# Nanobody interface edits against an acyl carrier protein

The target is the acyl carrier protein of Jatrophihabitans sp.

Target sequence: MPDDVRAFLVSSLREMNYAVDTLDDATTLGPAGLNLETLALADLLMRVEERYDIRFAEDESAEFALMSFGELTDAVVERVAPATGSRQR

Starting nanobody (VHH), numbered sequentially along the chain: QVQLVETGGGLVQAGGSLRLSCAASGSTASTYNYGWFRQAPGKEREFVATILRLFSFTYYADSVKGRFTISRDNGKNMVYLQMHSLKPEDTAIYYCAAGRRLIGEDISTVDYWGQGTQVTVSS

Folding the sequences together gives this model.
């Protein structure tokens, strides 16, 4: 699950023409790292929503823009993992 | 399935203002991005503006930036295009568009179109 999410994020960023070869969990999404503009970040998040059938809140942009790649991965996993949870919940 | 109905078109003098509305219906309408495109006689349909579901991010064609404002009414599935300082070259049929991947100018990302509403700007 976490590895699947990470791989999907990397693949999506590659398709969007971002440099992923040196990408690690400490790489920030903002100007000091990947430099994702708001439109690109929205594109990435909408790809995640479609792939995992989840929805982000409309006003979360500031929080995601400040994240590192590892933090983004964890945030996605947290939303996906409850949706795939045990029937015993 | 999303259905789009535009209203608000009409005849207006150059320098005037007009507000277009797009009513989106369908159980999944809230999951789409929305935009406006326009087509003048003898021309290709061209991008005007997009509003994304996430972040309420907006994007405009250079030719309308500063004059047009796209907005949406959260929870009502209404999309608006407020037009100011209208010019004769803004004369066109204006189409509401919906697409899950409609983020910018790429018309191939439009999943649903409205019927269009005529805007005519006289000099």
């Amino acid at each position: 699950m976490p590895d699947d999410v990470r791989a999907f994020l990397v693949s999506s960023l590659r398709e969007m023409n971002y440099a992923v070869d040196t990408l690690d969990d400490a790489t920030t999404l903002g100007p000091a790292g990947l430099n994702l503009e708001t439109l690109a970040l929205a594109d990435l998040l909408m790809r995640v929503e479609e792939r995992y059938d989840i929805r982000f809140a409309e006003d979360e942009s500031a929080e995601f823009a400040l994240m590192s790649f590892g933090e983004l991965t964890d945030a996605v996993v947290e939303r996906v993992a409850p949706a795939t949870g045990s029937r015993q919940r | 399935q999303v259905q789009l109905v535009e209203t608000g078109g009409g005849l207006v003098q150059a320098g005037g203002s007009l507000r277009l509305s797009c009513a989106a219906s369908g159980s999944t309408a809230s999951t789409y991005n929305y935009g406006w495109f326009r087509q003048a006689p003898g021309k290709e349909r061209e991008f005007v503006a997009t509003i994304l579901r996430l972040f309420s991010f907006t994007y405009y064609a250079d030719s309308v930036k500063g004059r047009f404002t796209i907005s949406r009414d959260n929870g009502k599935n209404m999309v608006y295009l407020q037009m100011h300082s209208l010019k004769p070259e803004d004369t066109a049929i204006y189409y509401c568009a919906a697409g899950r991947r409609l983020i910018g100018e790429d018309i191939s990302t439009v999943d649903y179109w409205g019927q269009g509403t005529q805007v005519t700007v006289s000099s």

All structures and binding effects described here are computed, and none has been measured in an experiment.

## CDR2 and CDR3 along the target helix

Step 1 combines F57P in CDR2 with R100N in CDR3, and the pair is computed to be favorable. Binder F57 lies against target T38 and L39; proline keeps both contacts and adds A42. Binder R100 sits near the like charge of target R55, whereas the neutral asparagine only grazes target M46, so some repulsion may be relieved.

The surrounding contacts also shift. Binder N33 and R53 now meet target M46, and binder L52 reaches target A42, while binder R101 gives up its salt bridge to target D43 and binder I103 leaves M46. This step alone cannot divide the credit between the edits. Both are carried into the working design.

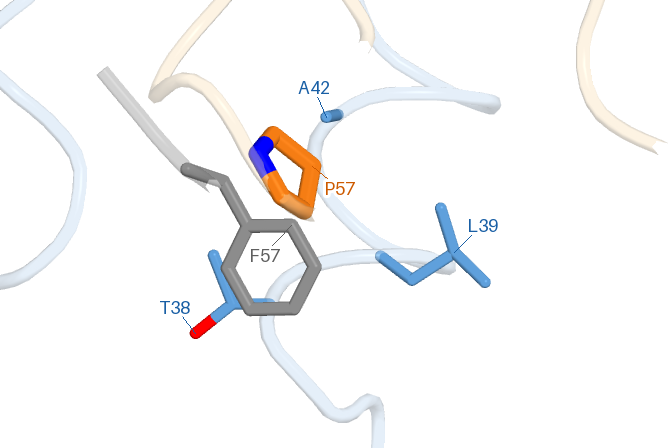
F57P beside target T38, L39 and A42, with the old side chain in gray, the new one in orange and target residues in blue. Here and below, any dashes link polar atoms that lie close in one sampled model; a bond that most other predictions lack is treated as absent in the text.

Step 2 makes R53G in CDR2, a large predicted loss. In the working design, R53 forms a salt bridge with target E49 and rests against target M46 and R55, despite sharing the latter's charge. The variant cannot be placed reliably on the target, so its contacts are unknown. Glycine presumably forfeits both the charge pairing and the packing of the long side chain, and R53 stays.

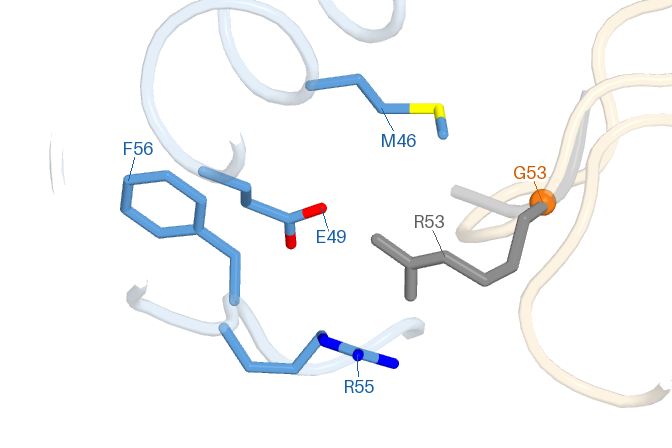
R53G, overlaid on the working design's pose, with target M46, E49, R55 and F56.

In step 3, R101F in CDR3 is predicted to destabilize the complex strongly and is set aside. Binder R101 pairs with target E50 in the working design. A phenyl ring cannot replace that salt bridge and would put a nonpolar group beside charged residues. This is a plausible cause, although the variant yields no dependable binding geometry to confirm it.

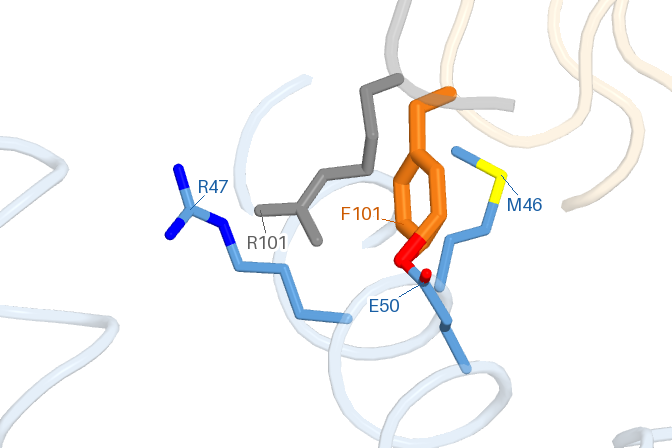
R101F with target M46, R47 and E50.

Step 4, the reversion P57F, comes out behind in the prediction. Proline contacts target T38, L39 and A42, and with phenylalanine restored the nanobody's placement is uncertain. Because binder N100 is still present, this comparison isolates position 57 and shows that proline contributes in this background. Its compact ring may fit the helix better, or its restricted backbone may steady CDR2. The working design keeps P57.

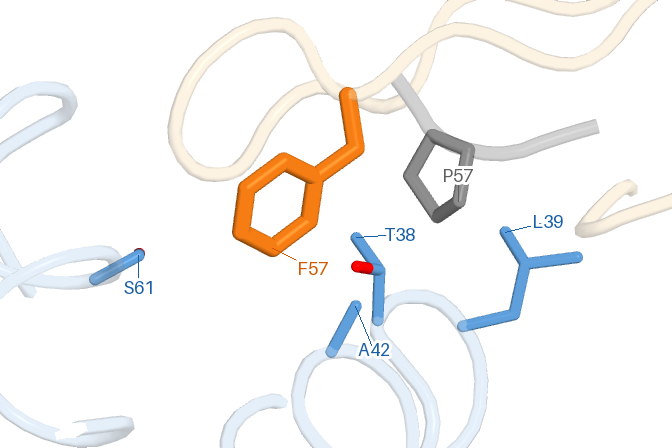
P57F with target T38, L39, A42 and S61.

## Binder residues 52 to 57

Step 5 pairs R53S with L54V and is predicted to be highly damaging. Binder L54 lies in a nonpolar patch formed by target A42, L45, M46 and F56, next to the salt bridge between binder R53 and target E49. Serine lacks arginine's charge and reach, and valine is shorter than leucine and branches closer to the backbone. Either edit could be responsible, and no reliable pose emerges to separate them. Neither is retained.

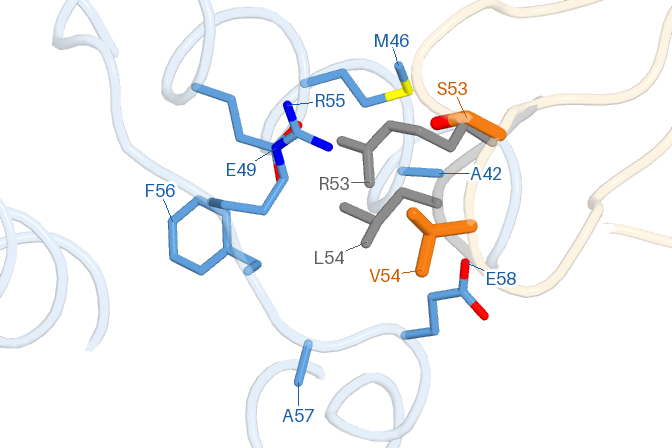
R53S and L54V, superimposed on the working design's pose, with target residues including A42, M46, E49, R55 and F56.

L54F alone, in step 6, falls far behind the working design in the prediction and is dropped. Phenylalanine is hydrophobic, like the leucine it replaces, yet the variant has no well-defined position on the target. The patch around target L45, M46 and F56 may therefore select for shape as well as hydrophobicity, with too little room for a rigid aromatic ring.

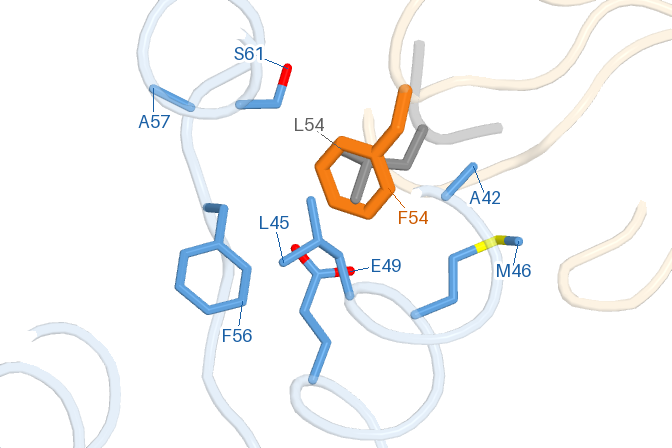
L54F with target residues including A42, L45, M46 and F56.

Step 7 introduces L52N together with P57F, and the result is a large predicted loss. Binder L52 touches target L39 and A42, both of which binder P57 also contacts. The new contacts are unresolved, but a polar amide would be expected to suit this nonpolar surface poorly. The loss exceeds that of P57F alone, suggesting that L52N adds a cost of its own. Both edits are discarded.

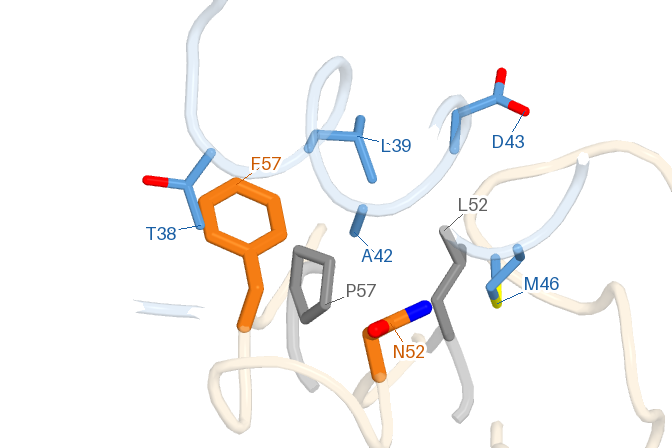
L52N and P57F with target T38, L39, A42, D43 and M46.

Step 8, F55L with P57F, is computed to be unfavorable and leaves the working design unchanged. Binder F55 spans two parts of the target, touching T38, L41, A42 and L45 on one side and E58, E60 and S61 on the other. Leucine might fill that space less fully, but the variant's pose is too uncertain to tell. Since P57F alone gives a broadly similar setback, no separate cost can be assigned to F55L.

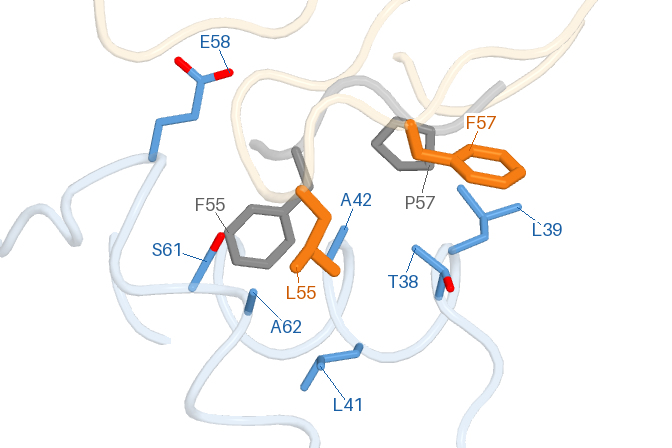
F55L and P57F with target residues including T38, L39, L41, A42, E58 and S61.

## Around target residues 38 to 43

In step 9, the CDR3 edit I103H is computed to be strongly unfavorable. Binder I103 rests against target D43, while the histidine variant finds no convincing placement. A nearby acid might seem to invite histidine, but its side chain is mostly uncharged at neutral pH, and the flat, polar ring may fit less well than an aliphatic group. The edit is not kept.

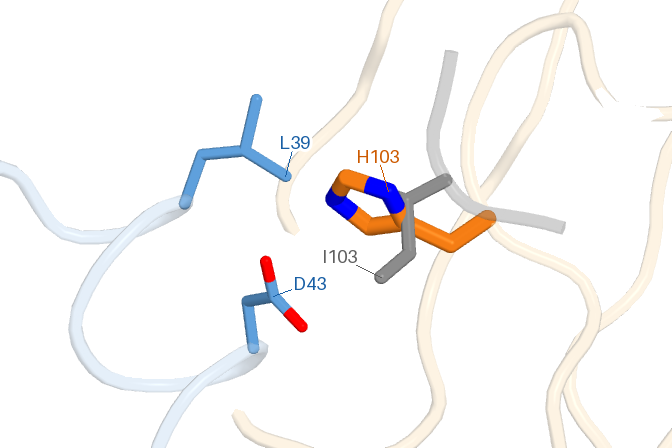
I103H with target L39 and D43.

Step 10 makes F55Y, which is predicted to destabilize the complex severely. The only addition is a hydroxyl on the ring that sits between target T38, L41 and L45 and the target segment from E58 to S61. That group may crowd the site or become buried without a hydrogen-bond partner, although there is no trustworthy pose in which to check either possibility. Binder F55 remains.

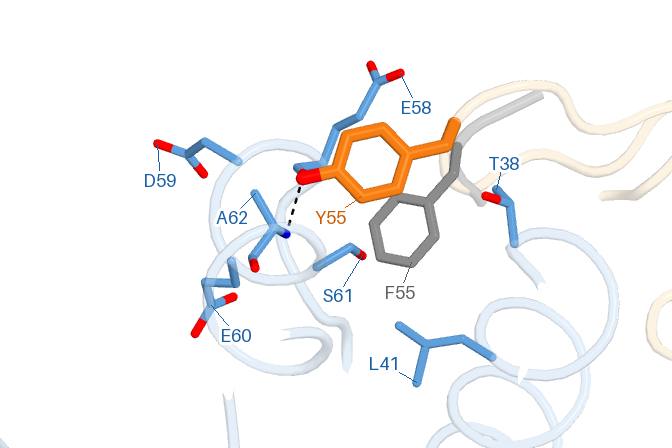
F55Y with target residues including T38, L41, E58, E60 and S61.

A large predicted loss follows from L52F in step 11. Leucine's contacts with target L39 and A42 give way to an uncertain arrangement, and the edit is rejected. Taken with the asparagine variant, this suggests that binder position 52 needs a side chain that is both nonpolar and moderate in size, perhaps because it lies so close to the helix.

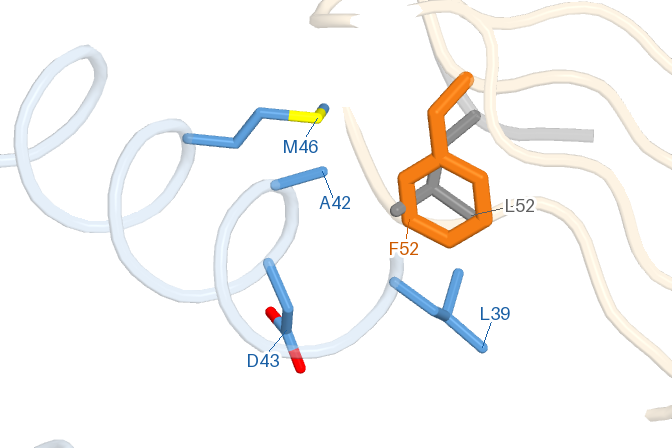
L52F with target L39, A42, D43 and M46.

Step 12 combines L52Y and R101G and comes out far behind in the prediction. Tyrosine puts another large ring where leucine meets target L39 and A42, and glycine removes the side chain that pairs with target E50. Both concerns agree with the earlier single edits at these positions. However, the complex is not modelled with confidence and neither edit is tested alone, so their shares are unknown. Binder L52 and R101 stay.

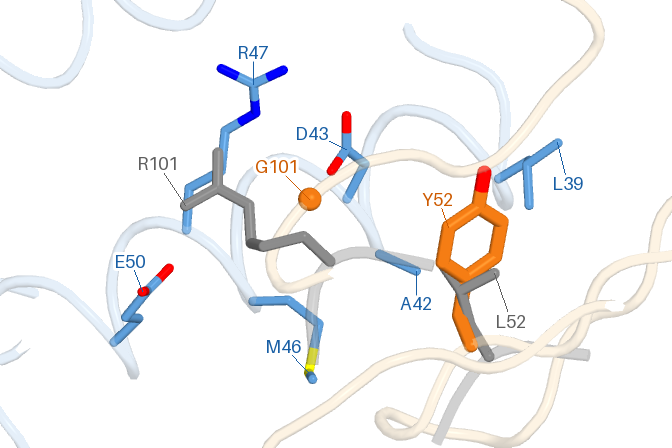
L52Y and R101G with target L39, A42, D43, M46, R47 and E50.

## Around target M46

R53N, in step 13, is predicted to be very damaging and is not adopted. Asparagine can form hydrogen bonds, but it is neutral and much shorter than arginine. It probably cannot both lie along target M46 and engage target E49 as binder R53 does. As with glycine at this position, the prediction settles on no clear binding mode.

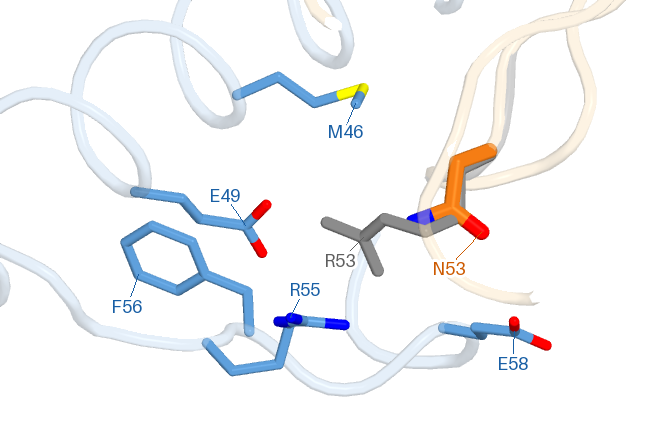
R53N, laid over the working design's pose, with target M46, E49, R55, F56 and E58.

Step 14 makes N33V in CDR1, and the edit is computed to be highly unfavorable. Binder N33 touches target M46, a nonpolar partner that valine might be expected to suit. That contact does not explain the outcome, and the variant offers no reliable structure to examine. The working design retains asparagine.

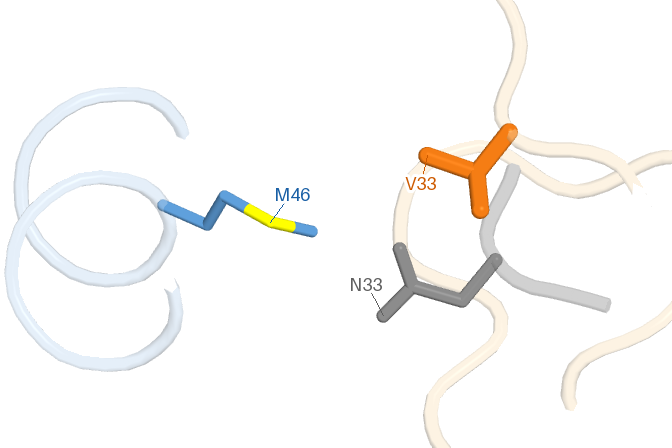
N33V with target M46.

Step 15, R53K, produces a large predicted loss. Lysine preserves the positive charge that faces target E49, yet the nanobody again lacks a well-supported pose, so charge alone appears insufficient. Arginine's longer reach and flat guanidinium group may be what allow it to pair with E49 while lying against target M46 and R55. That reading also fits the glycine, serine and asparagine variants, and binder R53 is kept.

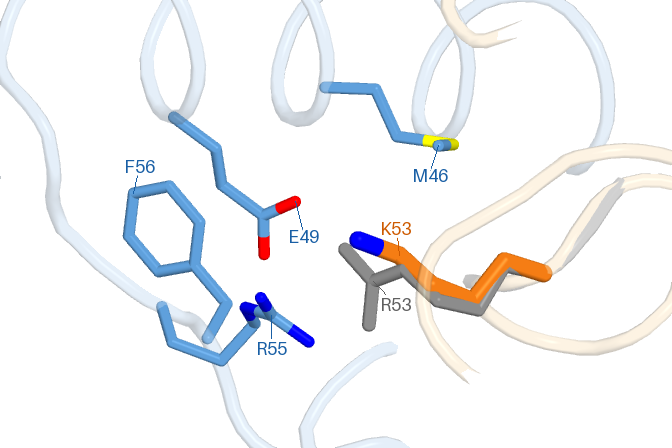
R53K, overlaid on the working design's pose, with target M46, E49, R55 and F56.

## The CDR3 and CDR1 flanks

In step 16, I103V comes out ahead in the prediction. Isoleucine contacts target D43; valine preserves that contact and also meets target L39. Being smaller by a methylene group, it may settle more easily against the helix while keeping the branched, aliphatic character that histidine lacks. V103 joins the working design.

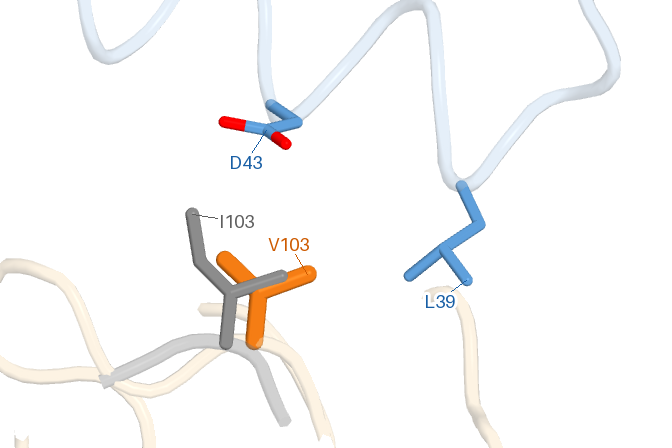
I103V with target L39 and D43.

Step 17 adds T31D in CDR1, which is predicted to stabilize the complex. Threonine simply rests against target R55, whereas aspartate forms a salt bridge with it. The complementary charge is the likely source of the gain, and it may also ease the proximity of target R55 to the positively charged binder R53. D31 is carried forward.

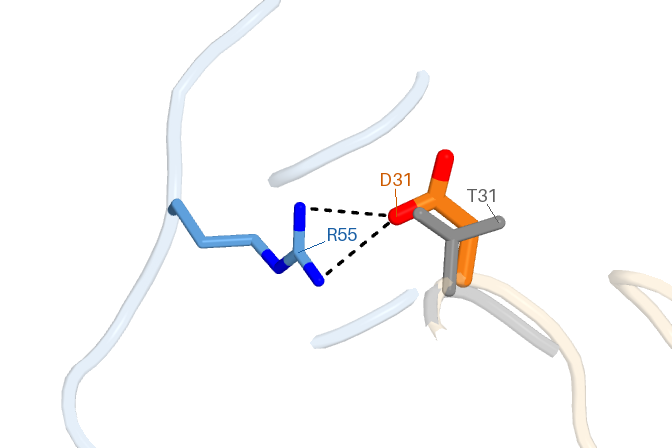
T31D with target R55.

## The whole interface

The best design overall carries T31D, F57P, R100N and I103V. It comes out far ahead of the starting nanobody in the prediction, and its interface is modelled with moderate confidence.

Final sequence: QVQLVETGGGLVQAGGSLRLSCAASGSTASDYNYGWFRQAPGKEREFVATILRLFSPTYYADSVKGRFTISRDNGKNMVYLQMHSLKPEDTAIYYCAAGNRLVGEDISTVDYWGQGTQVTVSS

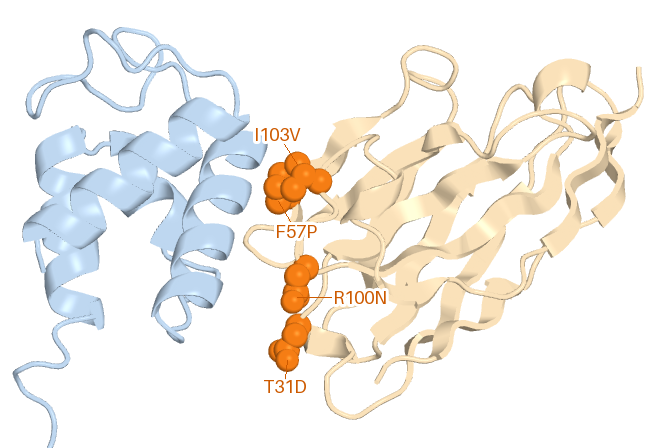
The whole final complex, with the target in pale blue, the binder in pale orange and the side chains that differ from the start as orange spheres.

The predictions favor a binder whose CDR2 fits closely against the largely nonpolar helical face running from target T38 to M46. Leucine suits binder position 52, against target L39, A42 and D43, and position 54, against target A42, L45, M46 and F56. Phenylalanine at binder position 55 bridges the helix and the segment around target S61, with a backbone hydrogen bond to target E58. Compact side chains do well beside target L39, with proline preferred at binder position 57 and valine at 103.

Around this core, the predictions favor complementary charges. In the final model, binder D31 pairs with target R55, binder R53 with target E49 and E58, and binder R101 with target E50. Asparagine is preferred to valine at binder position 33, for reasons the contacts leave open. Neutral binder N100 avoids a like charge near target R55, although its individual contribution is untested.

The edits to avoid, on these predictions, are aromatic rings at binder positions 52 and 54, tyrosine at 55, a return to phenylalanine at 57 and histidine at 103. The same goes for removing the positive charge at 101 or replacing arginine at 53, even with lysine.